Mutating a minibinder against a DUF1311 domain-containing protein

The target was a DUF1311 domain-containing protein from Comamonadaceae, and the sequence used may be only one domain of it. All structures and binding effects described here were computed, not measured.

Target sequence: MKAILRITAWACFALASTAAFAQEYKLSPEYRKCSNAVVPGETEGGAFSVCNRAELKRQDVTLNEVYQQLKGQLSGKELDALVKGQKAWLKQREDWCQFEKTLGGFPEQNYSWCVLESTLRQIELLRLSIKRLV

Starting design: MKIELSPEEKQELFRKLNAGYREAKREGLKEVRFLSTVATEEGIVYVLHDLEEDDDGKLYFKAYLFADKEEAEAQ

Predicted complex (target, then binder):
Amino acid sequence: MKAILRITAWACFALASTAAFAQEYKLSPEYRKCSNAVVPGETEGGAFSVCNRAELKRQDVTLNEVYQQLKGQLSGKELDALVKGQKAWLKQREDWCQFEKTLGGFPEQNYSWCVLESTLRQIELLRLSIKRLV
Amino acid sequence: MKIELSPEEKQELFRKLNAGYREAKREGLKEVRFLSTVATEEGIVYVLHDLEEDDDGKLYFKAYLFADKEEAEAQ
Repeated sequence: MKAILRITAWACFALASTAAFAQEYKLSPEYRKCSNAVVPGETEGGAFSVCNRAELKRQDVTLNEVYQQLKGQLSGKELDALVKGQKAWLKQREDWCQFEKTLGGFPEQNYSWCVLESTLRQIELLRLSIKRLV
Repeated sequence: MKIELSPEEKQELFRKLNAGYREAKREGLKEVRFLSTVATEEGIVYVLHDLEEDDDGKLYFKAYLFADKEEAEAQ
């Protein structure tokens, strides 16, 4: 009984994996300040969407810089494949995040975070691709 | 003591809130109060969600943060 309870409690606390994993996005100090200023209880989640949209403008600059860096290292068929893949991702991001918007609760927050998060992940994917070419 | 969540942890809070909203909507409830958890580097934070939908369909929410589960459940 006691040993089983300790094991059960330990399994319920698989917290080390969640708290310690690198799920921290590379969000700007401006985003963190904006997010910290949001007043709960008075919004439909719209105040966070303002922060998300502003950050997306910043991260779109980063995305383009990283994308241009990768393009500059490629030519011929490799470059063509990258361009095709990036165009497809851009369409998928929009279509998927419109789906996320429909999932209820806070549609503008759902959409704007989905687009921002997808962009952050794509930046990291492009950076990893650059590292593979070295 | 004031508990602060990172932006990433706030997004997890919103995921939990959206899940509770979908359940409340399925049950036809305009007001719901429920408990969730958010894992942080400092431990588990217990989040008491207070969600209300007004007659125009506008949602209001409050989130109360606790380090102690029993304190959260006593609310």

The starting design was a 75-residue minibinder built from helices and strands, and the modelling could not place it on the target with confidence. It served as the first baseline. Each mutant was made from the baseline and compared with it, and replaced it only if it came out ahead. Mutations always refer to the binder.

Mutant 1. P7D replaced a proline in the binder's first helix with an acidic residue. With the complex unresolved, P7 had no known partners. As a result of P7D, affinity toward the target was predicted to be lost. The mutant could not be placed reliably either, so no contact explained the decline, and the starting design remained the baseline.

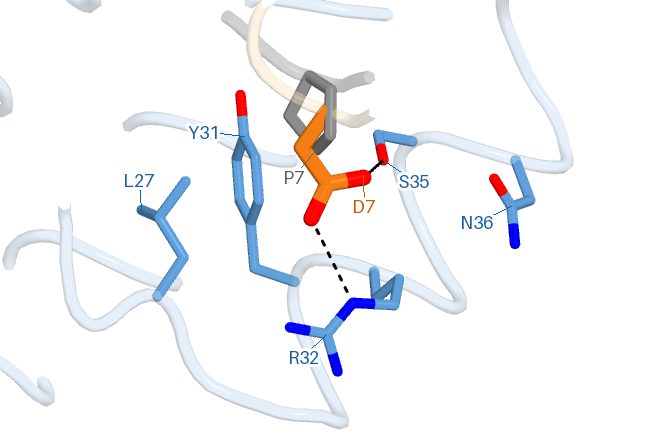
P7D is shown near target L27, Y31, R32, S35 and N36, with the old side chain gray, the new one orange and the target's residues blue. Only one of the repeated predictions is pictured each time, with dashes for its possible hydrogen bonds; the text counts only contacts that most of the models share.

Mutant 2. E12L exchanged a glutamate in the first helix, likewise without assignable contacts, for leucine. It seemed from the prediction that E12L left affinity for the target higher. The binder now took up a defined position, with L12 resting against target A22. The target's A20, F21 and A22 form a nonpolar stretch, which probably suited leucine better than a carboxylate that is costly to remove from water. E12L was carried forward.

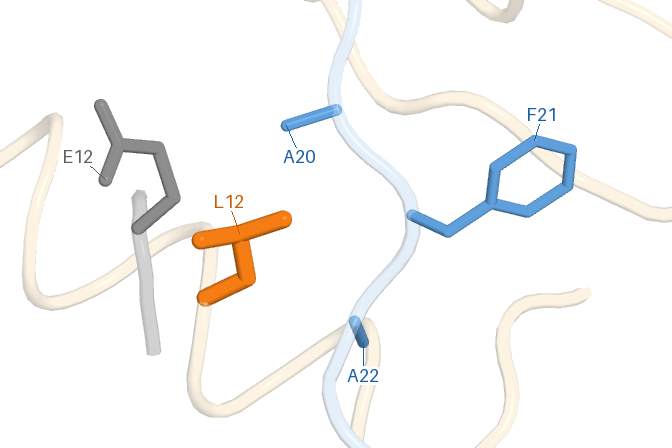
E12L is shown beside target A20, F21 and A22.

Mutant 3. E8P/R33S altered the first helix and the first strand. E8 had lain against target Q23, E24 and L27, hydrogen-bonded to the backbone of Y25 and formed a salt bridge with R32. Binder R33 had touched target W10 and made backbone hydrogen bonds with A11 and F13. Swapped into the baseline, the pair greatly impaired predicted binding, and no reliable pose remained. Proline could supply neither of the glutamate's polar interactions, a plausible cause, although R33S may have contributed.

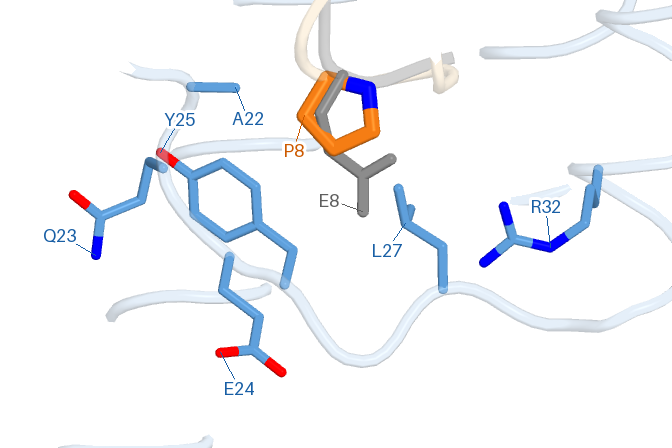
E8P is shown among target A22, Q23, E24, Y25, L27 and R32.

Mutant 4. K10S shortened a first-helix lysine that had hydrogen-bonded to the backbone of target S35 and V38 and leaned on F48. As a result of K10S, a great deal of predicted affinity was lost, along with any dependable placement. Lysine can lay its hydrocarbon stem against an aromatic ring while its amine reaches backbone carbonyls. Serine was probably too short for either job.

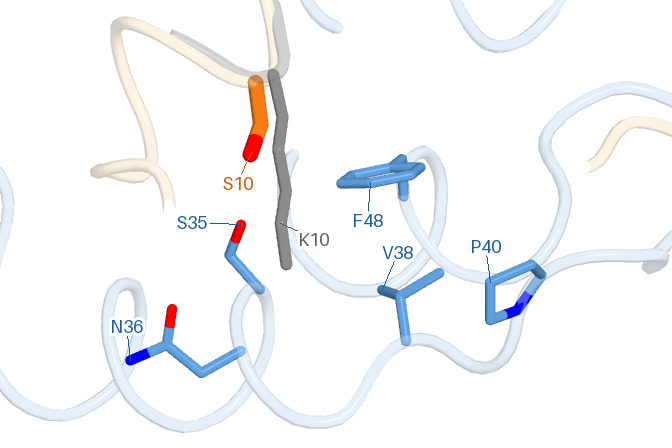
K10S is shown with target S35, N36, V38, P40 and F48.

Mutant 5. N18Y/R33L changed a first-helix asparagine that had touched target G104 and hydrogen-bonded to N110, together with the strand arginine that lay on target W10. It appeared that the pair left modelled affinity lower. Y18 instead contacted target L103 and bonded to its backbone, while L33 only grazed A9. Binder L35 picked up target W10, but binder F14 lost G45. The new contacts apparently did not repay the lost hydrogen bonds, though the cost could not be divided between the mutations.

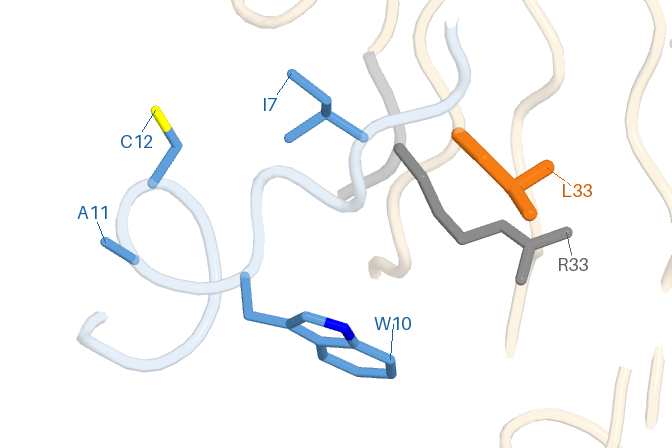
R33L is shown near target I7, W10, A11 and C12.

Mutant 6. P7D/Q11A changed two residues a turn apart on the first helix. In the baseline, P7 sat against target Y31, R32 and S35, while Q11 hydrogen-bonded to Y31 and Q109 and touched W113. Introduced together, these mutations severely impaired computed binding, and the pose became uncertain. Alanine has no amide to bridge two target residues, which probably mattered, but P7D had already been unfavorable alone in the starting design.

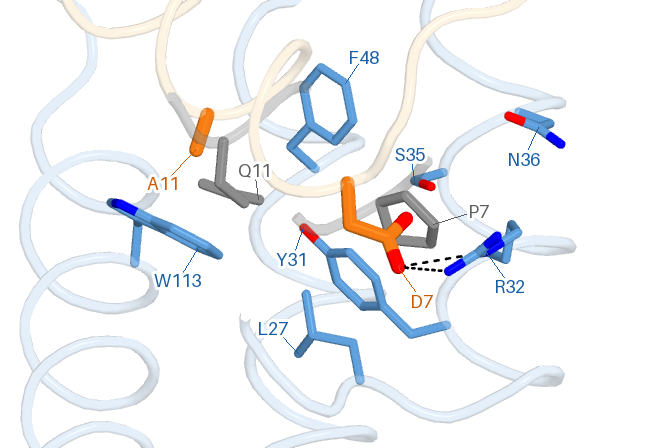
P7D and Q11A are shown with target L27, Y31, R32, S35, N36, F48 and W113.

Mutant 7. P7L/F14K put leucine at the proline next to target Y31, and lysine in place of a first-helix phenylalanine that had nestled among target G45, F48, F106 and Q109. With these mutations, predicted affinity toward the target fell sharply, and the binder could no longer be positioned with confidence. Putting a charge between two target phenylalanines was the likelier problem, but the leucine was not tested separately.

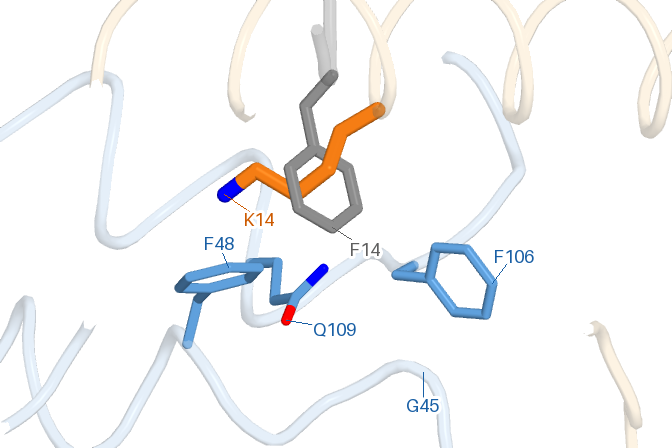
F14K is shown among target G45, F48, F106 and Q109.

Mutant 8. F14E/L29T placed the opposite charge at that same aromatic site and changed a loop leucine that had touched target A11. It seemed that F14E/L29T left predicted affinity far lower, again without a trustworthy pose. Both charged replacements of F14 had now accompanied large losses, suggesting a need for a nonpolar side chain there. Each came with a second mutation, so this remained an inference.

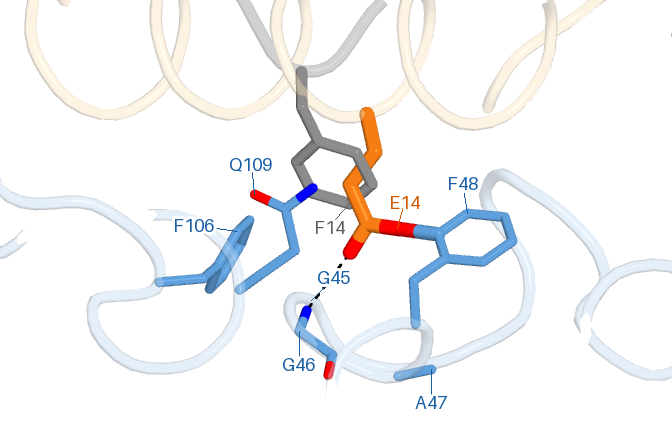
F14E is shown among target G45, G46, A47, F48, F106 and Q109.

Mutant 9. I44M/K58N involved the second and third strands. Binder I44 had rested on target A19, and K58 had formed a salt bridge with target E44. Swapped into the baseline, the pair impaired predicted binding. M44 still reached A19, but N58 found no lasting partner. Binder T37 also lost target A19, and binder R33 lost its backbone bond to A11. Removing the charge pair was a reasonable explanation, though methionine may have disturbed the neighboring strand.

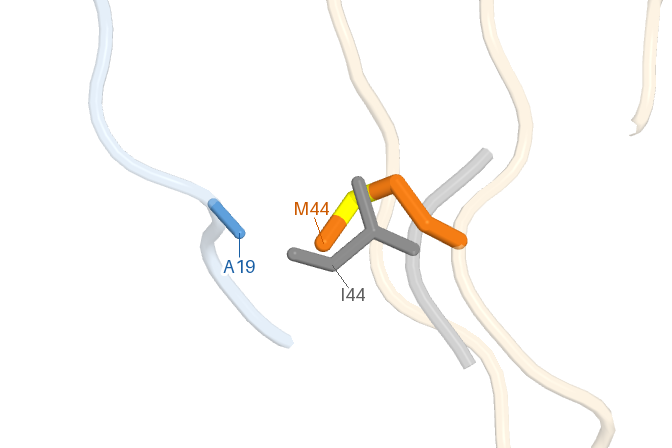
I44M is shown next to target A19.

Mutant 10. R15F replaced a first-helix arginine that had formed a salt bridge with target E117. As a result of R15F, computed affinity was lost. F15 did settle against target W113, but binder E8 lost contact with Q23 and E24, and binder Q11 lost its hydrogen bond to Y31. The new aromatic contact apparently could not make up for the salt bridge and the disturbance earlier in the helix.

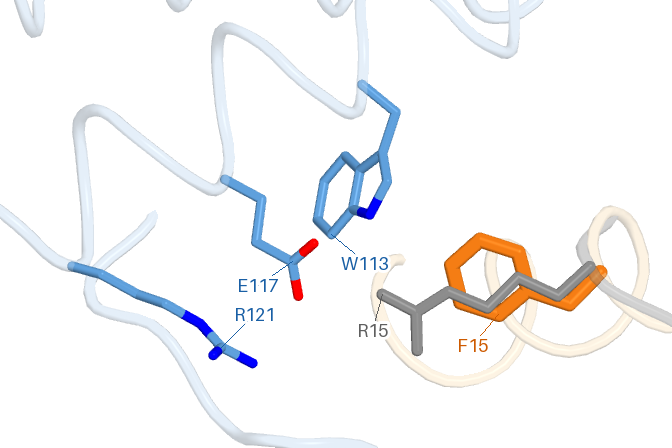
R15F is shown with target W113, E117 and R121.

Mutant 11. P7A/A63S changed the proline that lay against target Y31, R32 and S35, and a third-strand alanine that only brushed target G41. The modelling suggested that P7A/A63S left affinity higher. A7 retained only Y31, and S63 still just skimmed G41. Elsewhere, binder Q11 gained a hydrogen bond to target N52 and binder L51 reached F106, while binder F14 lost G45. The benefit may have come from a small reseating of the binder, and neither mutation could be credited alone. Both joined E12L in the baseline.

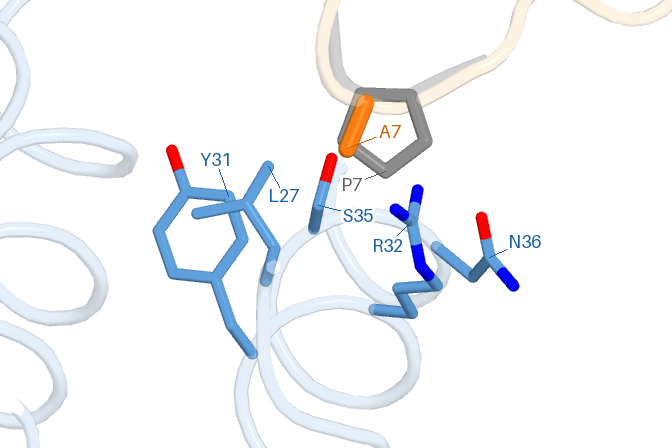
P7A is shown beside target L27, Y31, R32, S35 and N36.

Mutant 12. K16E/L59V reversed the charge of a first-helix lysine that had scarcely reached target L15 and S17, and shortened a third-strand leucine lying on target G105 and F106. Added to the baseline, the pair boosted predicted binding. E16 had no persistent target contact. V59 kept both of leucine's partners and added a backbone-to-backbone hydrogen bond with target G45, which binder F61 now touched too. Valine favors strand geometry and may have let this strand approach more closely, although an effect of K16E could not be excluded. Both mutations were carried forward.

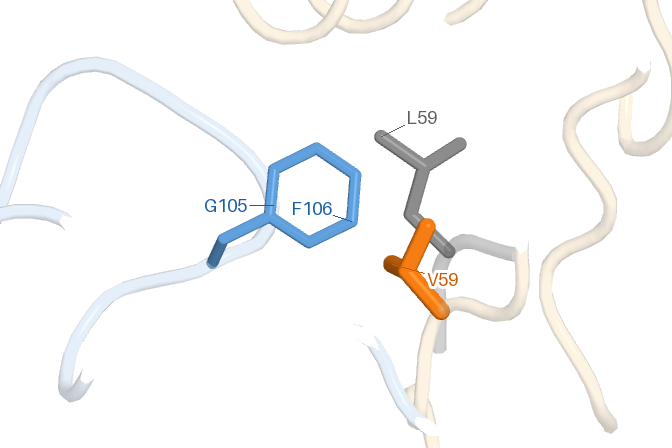
L59V is shown against target G105 and F106.

Mutant 13. K10F/T37F introduced two aromatic rings. K10 had bonded to the backbone of target S35 and touched F48, and T37, on the first strand, had contacted target A19. As a result of K10F/T37F, much predicted affinity was lost. F10 still met F48 but could not make the hydrogen bond, and F37 had no stable partner. Binder E8 also lost its hold on target Q23, E24 and Y25. Taken with K10S, this suggested that position 10 needed both reach and a polar tip, though T37F may have shared the blame.

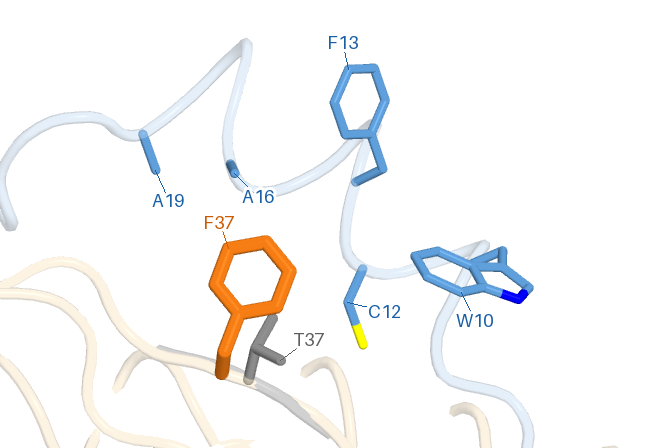
T37F is shown near target W10, C12, F13, A16 and A19.

Mutant 14. E8D kept the charge but removed one methylene from the glutamate that engaged target Q23, E24, Y25, L27 and R32. It appeared that E8D left predicted affinity far lower. D8 made only glancing contact with those residues and A22. Farther away, binder N18 lost target G104, and binder A39 lost A19 and A20. Negative charge alone was evidently insufficient: the carboxylate probably needed glutamate's length to reach both the Y25 backbone and R32.

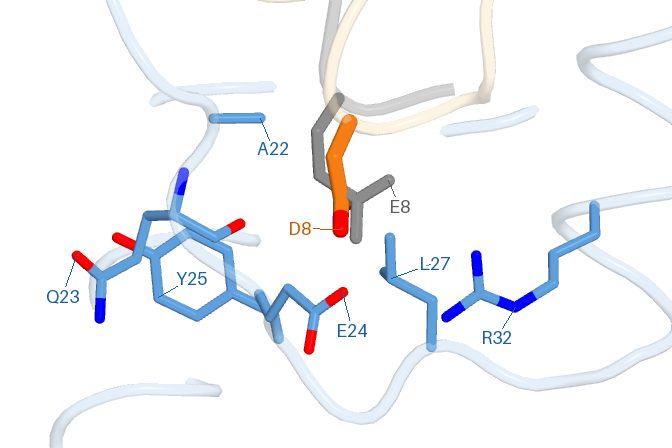
E8D is shown among target A22, Q23, E24, Y25, L27 and R32.

Mutant 15. V32F enlarged a first-strand valine that had no consistent contact with the target. Swapped into the baseline, V32F did not appreciably alter predicted binding. F32 found no partner either, and although binder V59 lost its backbone bond to target G45, the overall result was similar. The extra nonpolar surface presumably had nothing to cover, and the baseline was retained.

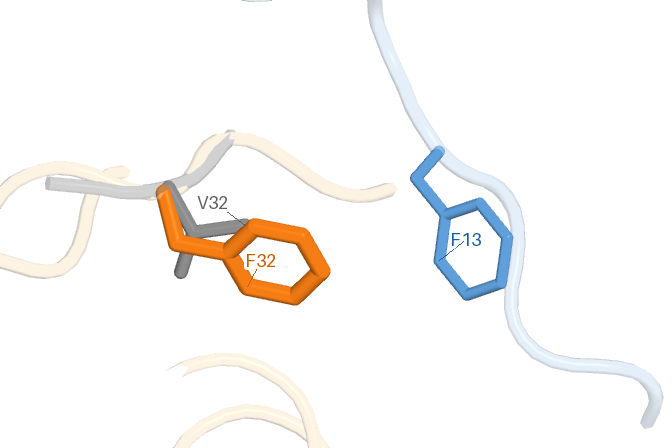
V32F is shown near target F13, with the old binder laid onto the new pose.

Mutant 16. A7R/E73I replaced the alanine touching target Y31 and a second-helix glutamate with no regular target contact. With these mutations, computed affinity dropped steeply, and no convincing pose was found. Arginine may have been crowded there or repelled by target R32. Aspartate and leucine at position 7 had also appeared in poorer mutants, consistent with a preference for a compact, uncharged residue, but E73I could have affected the binder's own fold.

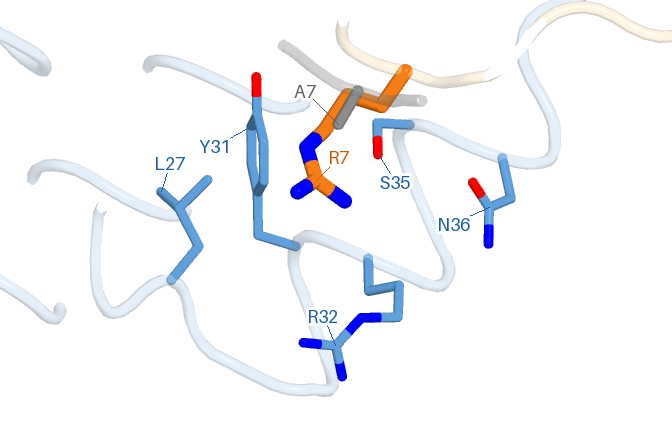
A7R is shown beside target L27, Y31, R32, S35 and N36.

Mutant 17. R22M/R33V removed two arginines. R22, in the first helix, had rested on target L103, while R33 no longer had a steady partner in this baseline. It seemed that the pair left predicted affinity much lower. M22 touched target G104 instead, and V33 only skirted R6 and A9. Binder N18 traded G104 and its N110 hydrogen bond for F106 and a bond to the L103 backbone, and binder L51 lost F106. As in mutant 5, the N110 bond vanished while position 33 was also changed, so the cause could not be isolated.

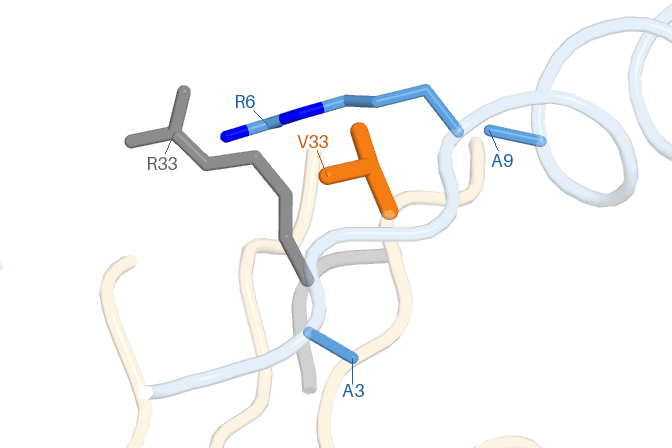
R33V is shown near target A3, R6 and A9.

The best design was mutant 12, which carried P7A/E12L/K16E/L59V/A63S. It was predicted to bind far better than the starting design, and its interface was modelled with confidence.

Final design: MKIELSAEEKQLLFRELNAGYREAKREGLKEVRFLSTVATEEGIVYVLHDLEEDDDGKVYFKSYLFADKEEAEAQ

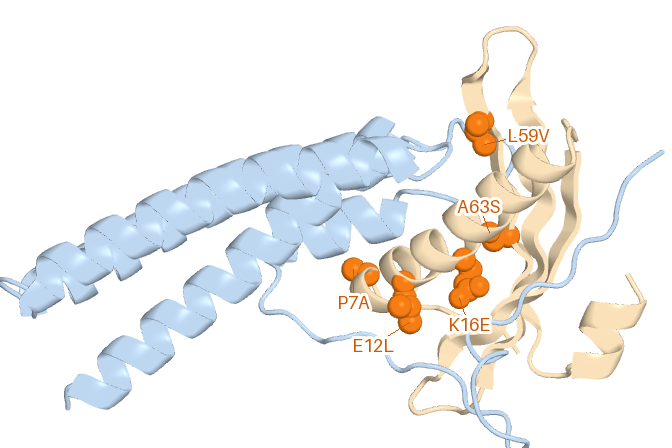
The whole final complex is shown with the target pale blue, the binder pale orange and the side chains that differ from the start as orange spheres.

The predictions favored a binder anchored by its first helix. Single mutations gave the clearest evidence: a full-length glutamate at position 8 for target Y25 and R32, lysine at 10 for the S35 backbone and F48, a nonpolar leucine at 12 for A20 and A22, and arginine over phenylalanine at 15. Paired mutations suggested a small residue at 7 beside target Y31, glutamine at 11 for Y31 and Q109, an aromatic ring at 14 between F48 and F106, and asparagine at 18 for N110.

The strands supplied the other main contacts. Binder T37, A39 and I44 covered target A19, while on the third strand K58 paired with target E44, and V59 and F61 made backbone hydrogen bonds to G45 and T43 and lay against F106. The predictions argued against shortening the side chains at 8 and 10, putting charge at 7 or 14, and trading salt bridges or hydrogen bonds for aromatic bulk.